# An antibody interface on a DUF4286 domain-containing protein

## The covered surface

The surface that the antibody Fv covered on the DUF4286 domain-containing protein was built from strands, helices and the loops between them. It mixed aromatic and aliphatic side chains with charged ones, offering both nonpolar packing and salt bridges. All structures and binding outcomes described here were computed, and none of the binders was made or assayed.

Target sequence: MTEPRQTHMVFVDIDPEEEAAFDDWYDNTHLPQILACPGWLDARREKCLEGGPRHVAIYTITGPEAYETPEFDAIKGFGPFTDRIRNFRRVRLTNN

Starting Fv: VH: QVQLVQSGAEVKKPGASVKVSCKASGYSSNDHFLEWVRQAPRQGLEWMGEIGPKGRSTRLNQKFKDRVTMTRDTSTSTVYMELSSLRSEDTAVYYCARYDFWLNRFYWGQGTLVTVSS VL: DIVMTQTPLSLSVTPGQPASISCRSSQSLDYGFFNNQLYWYLHKPGQPPQLLIYEVSNRFSGVPDRFSGSGSGTDFTLKISRVEAEDVGVYYCMQAEEKPFTFGGGTKVEIK

Backbone model:
Amino acid sequence: MTEPRQTHMVFVDIDPEEEAAFDDWYDNTHLPQILACPGWLDARREKCLEGGPRHVAIYTITGPEAYETPEFDAIKGFGPFTDRIRNFRRVRLTNN
Amino acid sequence: QVQLVQSGAEVKKPGASVKVSCKASGYSSNDHFLEWVRQAPRQGLEWMGEIGPKGRSTRLNQKFKDRVTMTRDTSTSTVYMELSSLRSEDTAVYYCARYDFWLNRFYWGQGTLVTVSS
Amino acid sequence: DIVMTQTPLSLSVTPGQPASISCRSSQSLDYGFFNNQLYWYLHKPGQPPQLLIYEVSNRFSGVPDRFSGSGSGTDFTLKISRVEAEDVGVYYCMQAEEKPFTFGGGTKVEIK
Repeated sequence: MTEPRQTHMVFVDIDPEEEAAFDDWYDNTHLPQILACPGWLDARREKCLEGGPRHVAIYTITGPEAYETPEFDAIKGFGPFTDRIRNFRRVRLTNN
Repeated sequence: QVQLVQSGAEVKKPGASVKVSCKASGYSSNDHFLEWVRQAPRQGLEWMGEIGPKGRSTRLNQKFKDRVTMTRDTSTSTVYMELSSLRSEDTAVYYCARYDFWLNRFYWGQGTLVTVSS
Repeated sequence: DIVMTQTPLSLSVTPGQPASISCRSSQSLDYGFFNNQLYWYLHKPGQPPQLLIYEVSNRFSGVPDRFSGSGSGTDFTLKISRVEAEDVGVYYCMQAEEKPFTFGGGTKVEIK
């Protein structure tokens, strides 16, 4: 690896009654679409047990240019859940 | 690459209504909240409310709740904000804006001057 | 609603001298380890608001490094290390931690 990498983290809440559909959409539609975009290298989802919004997605990206592709622009956001999420937070980290 | 183009300036009398349009362009232009903000002369910027994707939800500043209606025409990627029962203090520049939380940015329309005078 | 209070209401600054603008929120904008949703804008008549600083301290692309932001909790500051003629206008802080998003009352910066 000769290029710097960044970590992009997303935190969101969603009402419990929608959680199963949200998980299914995220894991089976959204993550695959994001990982097909140039510059989005890896992803995983976790649950936040305390201190922040419950749903966490963690991505490895090549850098800020990853946000600026037409492929990503076409799928960014939360699709059918965009008006259902709350407390969105974003964190960007870079390697040492 | 979202661009927001607003309708032109308007002059209205007290008690009338005004409807300002905001046309969005770019990929996925209907999948975002659109915000409305105004600035009256000698006053700060004031959030008026928002309309959600495809017009399915709205949230309004309580100050305007009974006088503001927001609608979205997804076929033209255009949002409308209508302010009724106009008063002289409603004279302001009205902006539509989109908050892109992936990039932490607001994208602003060019503004629409609404003048309320007798 | 979160009330944002700016001081001073106006500044008259000799060119090349520093300026400092304070913004105070009626409640803490802290949310865990996340960056506070606190923004600084410059508004010139006839133009849309121009983003200067996002999330307290991050300069927006193309904003000169003479602009810096700091703060946390309820107290935030915008500093201009050397005021220039193009910096004239009204500066606003804005919180986007919770809706409705609210702005400070503005600080007018002039060159004397």

Binder residues carry the prefix HC for the heavy chain or LC for the light chain, and unprefixed residues belong to the target. Numbering runs sequentially along each chain and follows no antibody scheme.

In the starting model, HC CDR3 met a largely nonpolar region around target V10, F72, F78 and F88. HC CDR2 lay by T82 and D83, while LC CDR1 covered F11, P53 and R89. Each round applied one or more swaps to the reference, the best design up to that point, and was judged against it.

## The CDR1 loops and HC CDR3

Round 1 swapped F to Y at LC position 34, and the variant was predicted to bind more weakly. The phenylalanine, in CDR1, had rested against target F11, G52, P53, R89 and V91. Tyrosine adds only a hydroxyl group, but the variant could not be placed reliably on the target, so the cause of the setback remained unclear.

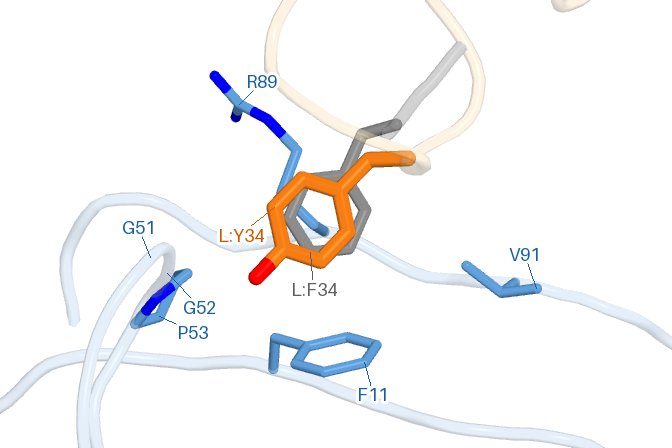
F to Y at LC position 34 beside target F11, P53, R89 and V91, with the old side chain in gray, the new one in orange and target residues in blue. The close-ups each come from a single predicted structure, whose polar contacts are dashed; the text goes by what most predictions agree on, which may be fewer bonds.

In round 2, F to I at HC position 33 left predicted binding about the same, and the reference stood. The ring had only grazed target T82 and D83, whereas isoleucine packed against both. HC P53 and HC S57 also gained contacts with D83, while LC F33 lost its packing on F11. These gains and losses may have cancelled.

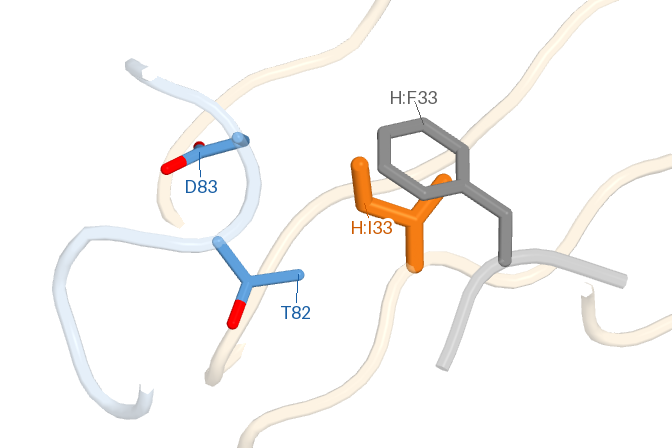
F to I at HC position 33, with target T82 and D83.

Round 3 tried N to E at HC position 104, which came out level in the prediction and was not retained. The asparagine, in CDR3, had made no lasting contact. Glutamate lay against target R90 and formed a salt bridge with it, but the cost of stripping water from the charges may have used up the benefit.

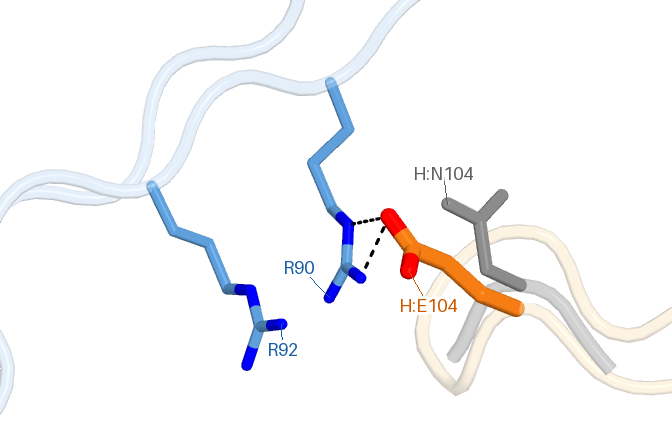
N to E at HC position 104, near target R90 and R92.

Round 4 combined W to E at HC position 102 with Y to R at LC position 31, and the calculation disfavored the pair. The tryptophan had packed against target H8, V10, F72, K76 and G77, and the tyrosine against P53 and R89. No dependable pose emerged afterward. Either a carboxylate in a largely nonpolar site or a positive charge beside R89 could have been responsible.

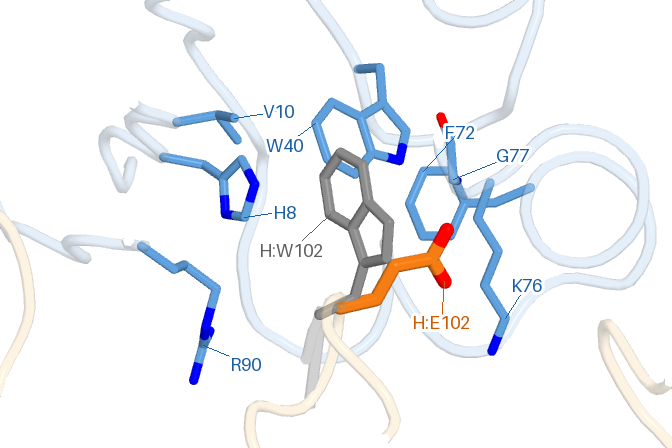
W to E at HC position 102, laid onto the earlier design's pose among target H8, V10, W40, F72 and K76.

Round 5 paired S to F at HC position 28 with F to N at LC position 34, and it came out behind in the prediction. The serine had only brushed target D73, while the phenylalanine had covered the patch around F11 and P53. A small polar amide would plausibly cover that patch poorly, although the uncertain pose and the accompanying swap prevented a firm assignment.

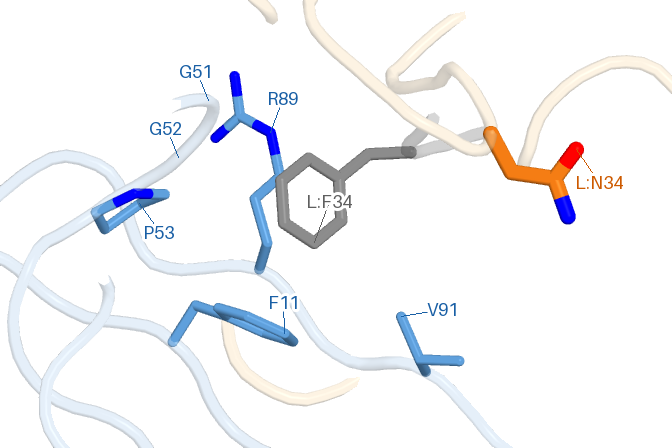
F to N at LC position 34, superimposed on the earlier design's pose with target F11, P53, R89 and V91.

## Around target R89 and D83

In round 6, Q to F at LC position 37 was predicted to improve binding, and the variant became the reference. Glutamine had lacked a steady partner, but the new CDR1 ring packed against target R89, whose long side chain and flat guanidinium group suit an aromatic neighbor. Elsewhere, HC D31 gained packing on G77 and hydrogen bonds to the backbone of F78 and G79, while LC F33 lost its contact with F11. The benefit may therefore have extended beyond the ring itself.

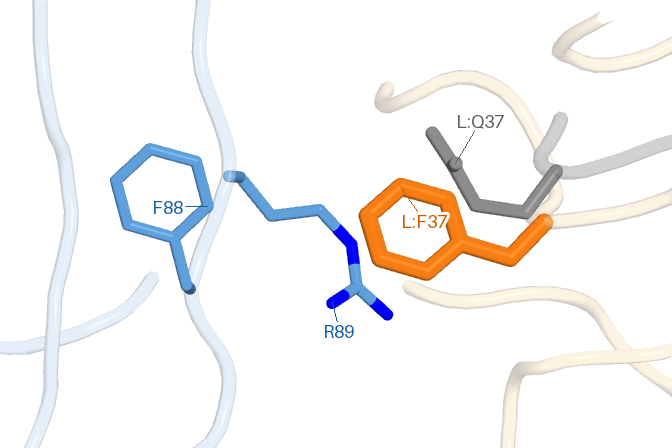
Q to F at LC position 37, with target F88 and R89.

Round 7 swapped S to T at HC position 57, in CDR2, and weaker binding was predicted. Serine had scarcely reached target D83, whereas threonine both packed against it and formed a hydrogen bond. These added contacts did not explain the outcome.

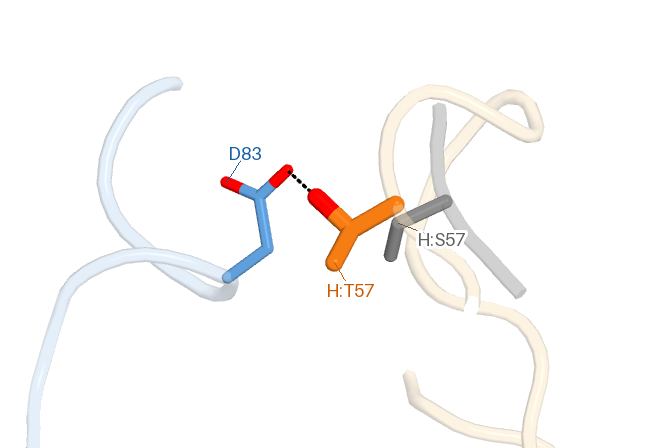
S to T at HC position 57, beside target D83.

## HC CDR3 against K76 and its nonpolar neighbors

The swap in round 8, D to E at HC position 100, was strongly disfavored by the calculation. Aspartate had formed a salt bridge with target K76, and the glutamate variant had no trustworthy placement. Because the charge was conserved, the extra methylene group was the likely difficulty.

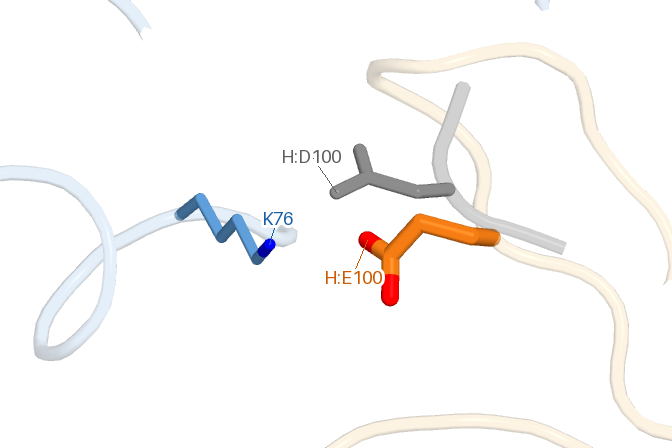
D to E at HC position 100, beside target K76.

Round 9 made the swap W to N at HC position 102, and the variant was predicted to bind far more weakly. In the reference, the indole lay among target H8, V10, I34, W40, Y59, F72 and K76 and donated a hydrogen bond to the K76 backbone. The variant's pose was unresolved. Asparagine can also donate hydrogen bonds, but it was presumably too small and polar to fill this pocket.

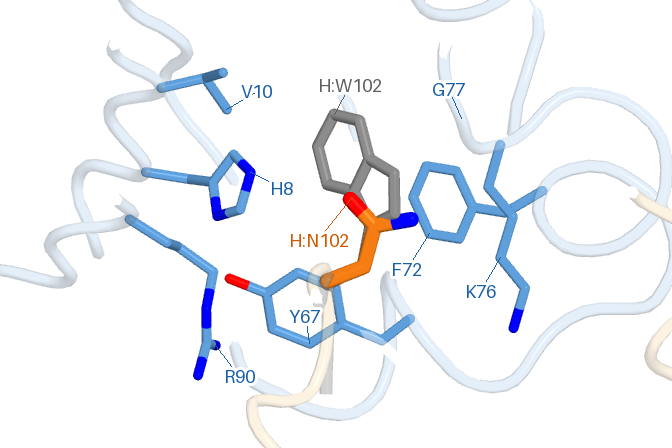
W to N at HC position 102, among target H8, V10, Y67, F72 and K76.

With F to P at HC position 101, round 10 fell far behind in the prediction. The phenylalanine had packed against target F78 and F88, and no reliable complex was obtained with proline. The swap removed an aromatic partner for those rings and restricted the backbone between HC D100 and HC W102, either of which could have mattered.

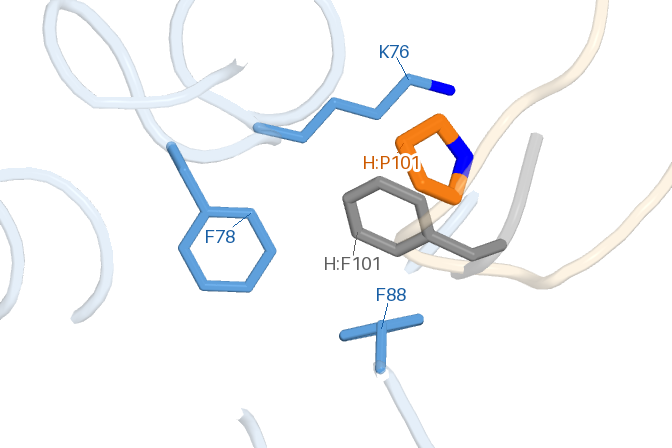
F to P at HC position 101, with target K76, F78 and F88.

## The CDR1 loops of both chains

Round 11 tested F to L at HC position 33, which was predicted to impair binding severely. In the reference this phenylalanine now packed against target T82 and D83, while the leucine variant could not be positioned with confidence. Isoleucine had been tolerated in the starting design, so loss of the ring alone was an incomplete explanation. Side-chain shape or the changed background may have made the difference.

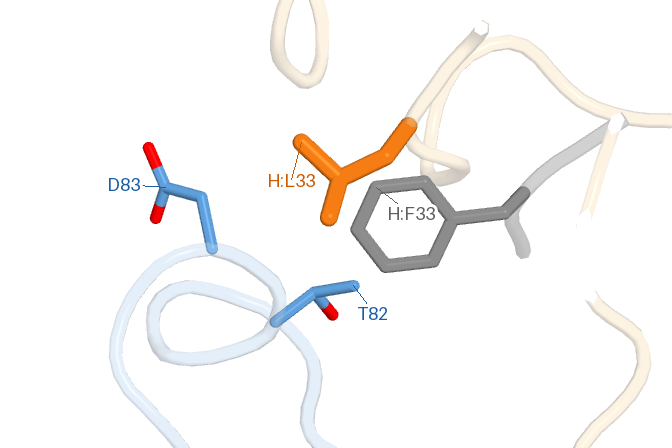
F to L at HC position 33, with target T82 and D83.

Round 12 joined H to Y at HC position 32 with F to Y at LC position 34. The variant was predicted to bind more tightly, and both swaps passed into the reference. Neither residue at HC position 32 touched the target steadily. LC Y34 kept the packing on F11, P53 and R89 but not on G52 or V91, while HC S29 gained packing on A74 and HC D100 on K76. The same LC swap had been disfavored alone in round 1, so its effect may have depended on context, or the HC swap may have outweighed it. Neither could be credited separately.

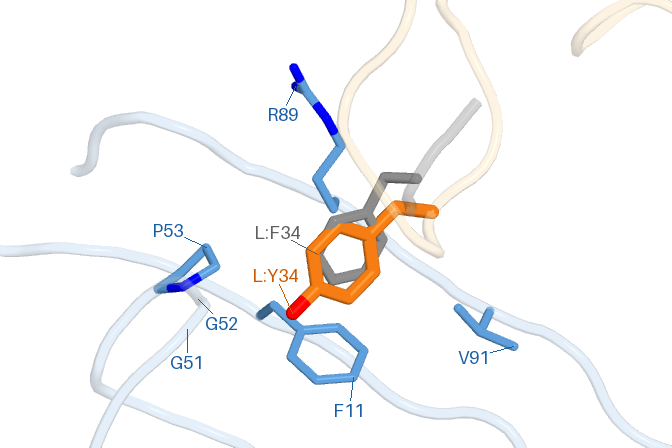
F to Y at LC position 34, with target F11, G52, P53, R89 and V91.

In round 13, S to Y at HC position 29 together with Y to H at LC position 34 came out far behind in the prediction. HC position 29 traded target A74 for I75 and K76, and the histidine touched V91 in place of F11, P53 and R89. LC N36 gained a hydrogen bond to the R90 backbone, but HC D31 and HC D100 lost packing, HC R98 lost a salt bridge with D73, and HC R56 approached the like-charged R84. Either swap might have caused this broad rearrangement.

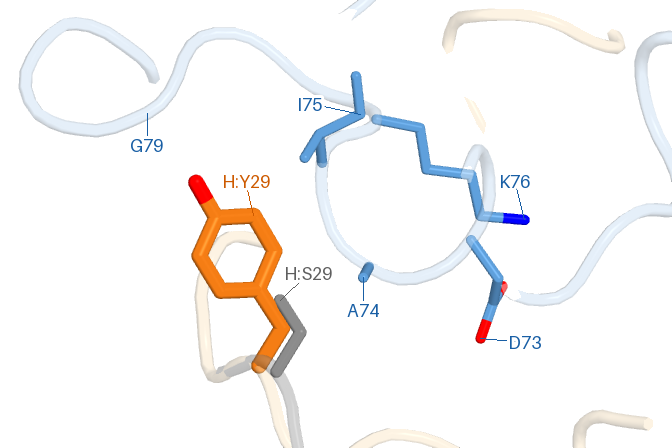
S to Y at HC position 29, near target A74, I75 and K76.

Round 14 swapped F to Y at HC position 33, and the calculation disfavored it. Tyrosine kept the packing on target T82 but lost D83. Nearby, HC S29 left A74, and HC D31 shifted its packing from G77 to G79 and lost its hydrogen bond to the F78 backbone. Accommodating the hydroxyl may have displaced the loop.

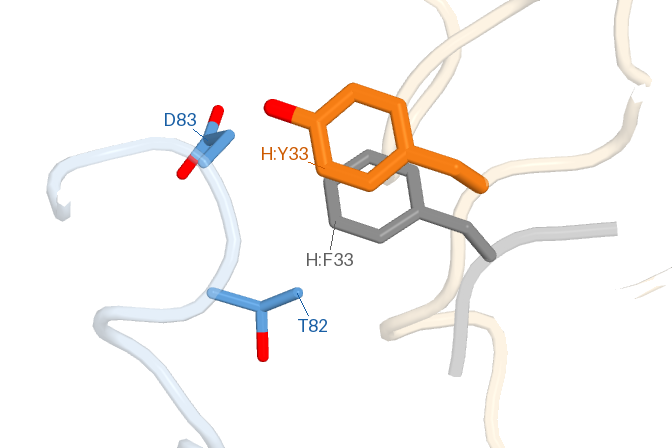
F to Y at HC position 33, with target T82 and D83.

## HC CDR2 and CDR3

Round 15 combined S to T at HC position 57 with W to R at HC position 102, and much weaker binding was predicted. The serine had made only glancing contact with target D83, whereas the tryptophan had filled the pocket lined by V10, I34, W40, Y59, Y67 and F72. The new pose was uncertain. Burying a charge there would probably be costly, although the threonine had already been disfavored alone and may have contributed.

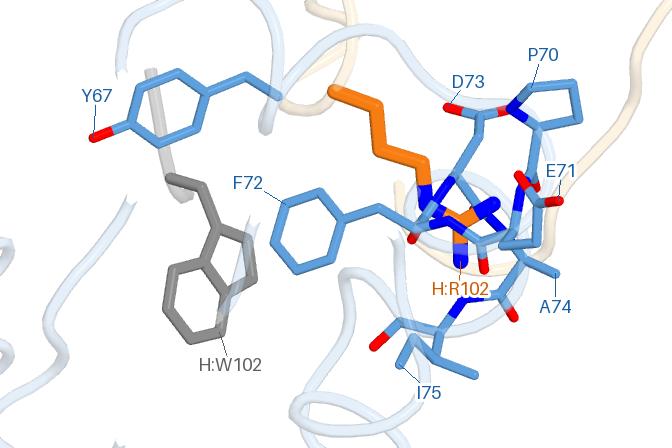
W to R at HC position 102, laid onto the earlier design's pose near target Y67, F72, D73 and I75.

Round 16 applied D to E at HC position 100 to the current reference, and it was again predicted to impair binding, though less severely than in round 8. Glutamate preserved the salt bridge with target K76 but lost the aspartate's packing against it. HC R98 also came close to the positive charge of K76, and HC N104 lost its packing on R90. The shorter acid appeared to fit this site better.

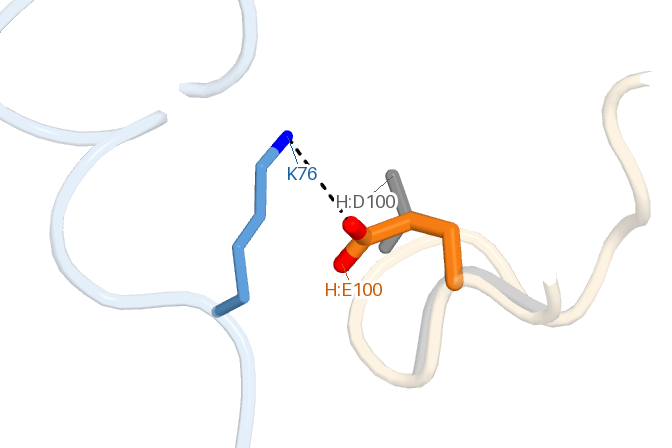
D to E at HC position 100, with target K76.

In round 17, R to Y at HC position 56 was heavily disfavored by the calculation. The arginine had only skimmed target D83, and tyrosine found no stable contact. HC K54 formed a salt bridge with D83 but also neared the positive R84, and HC R98 lost its salt bridge with D73. These shifts did not readily account for so large an effect.

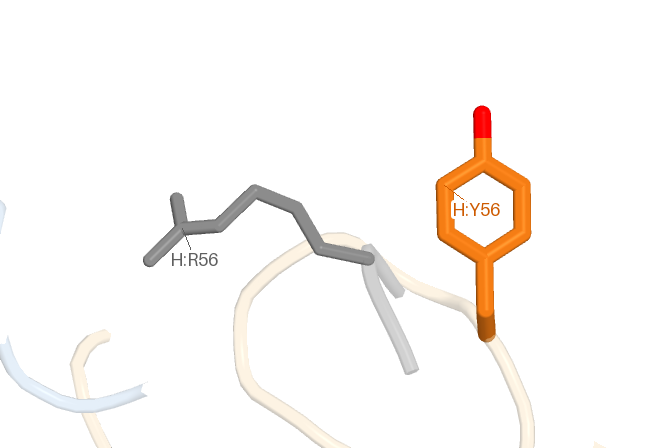
R to Y at HC position 56, with the old binder laid onto the new pose and no target residue near enough to be drawn.

Round 18 swapped N to G at HC position 104, giving a variant that was predicted to bind far more tightly and became the reference. Asparagine had packed against target R90, which glycine hardly touched. However, HC Y99 gained packing on F88 and HC S57 a hydrogen bond to D83, even as HC R98 lost its salt bridge with D73 and HC R56 drew near R84. Since glutamate had engaged R90 without benefit in round 3, direct contact seemed to matter little here. Glycine's small size and backbone freedom may have let CDR3 settle more favorably.

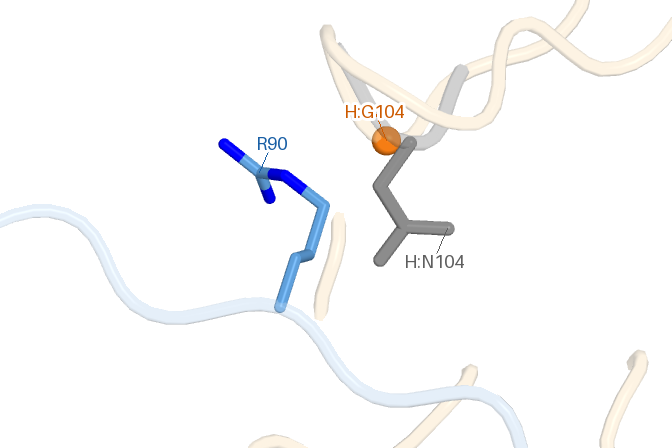
N to G at HC position 104, beside target R90.

## The interface as a whole

The best design overall came from round 18. It carried H to Y at HC position 32, N to G at HC position 104, F to Y at LC position 34 and Q to F at LC position 37. It came out far ahead of the starting Fv in the prediction, and its interface was modelled with confidence.

Final Fv: VH: QVQLVQSGAEVKKPGASVKVSCKASGYSSNDYFLEWVRQAPRQGLEWMGEIGPKGRSTRLNQKFKDRVTMTRDTSTSTVYMELSSLRSEDTAVYYCARYDFWLGRFYWGQGTLVTVSS VL: DIVMTQTPLSLSVTPGQPASISCRSSQSLDYGFYNNFLYWYLHKPGQPPQLLIYEVSNRFSGVPDRFSGSGSGTDFTLKISRVEAEDVGVYYCMQAEEKPFTFGGGTKVEIK

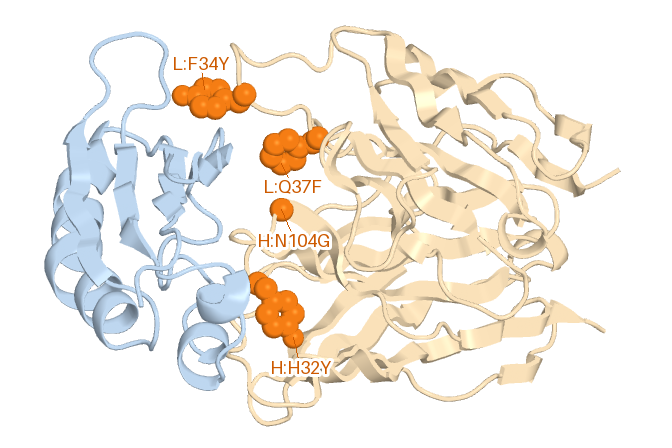
The whole final complex, with the target in pale blue, the binder in pale orange and the side chains that differ from the start as orange spheres.

The predictions favored a binder anchored by HC CDR3, with aspartate at position 100 against target K76, phenylalanine at 101 against F78 and F88, tryptophan at 102 in the nonpolar pocket, and glycine at 104. On the light chain they favored aromatic cover for R89 and the neighboring F11 and P53, supplied by LC Y31, LC Y34 and LC F37, although the choice between phenylalanine and tyrosine at LC position 34 was not settled. Salt bridges from LC E97 to R89 and LC E55 to R90 completed that side of the model but were never varied. Along the target loop from G77 to D83, the favored design used hydrogen bonds from HC D31 and HC S57, packing from HC F33 and the charge of HC R56.

The calculations argued against polar or charged replacements for HC W102, proline at HC position 101 and a longer acid at HC position 100. They also disfavored leucine or tyrosine at HC position 33, tyrosine at HC position 56 and threonine at HC position 57. An added polar contact was not enough on its own, and the preferred designs kept the CDR3 anchors intact while extending the aromatic packing around them.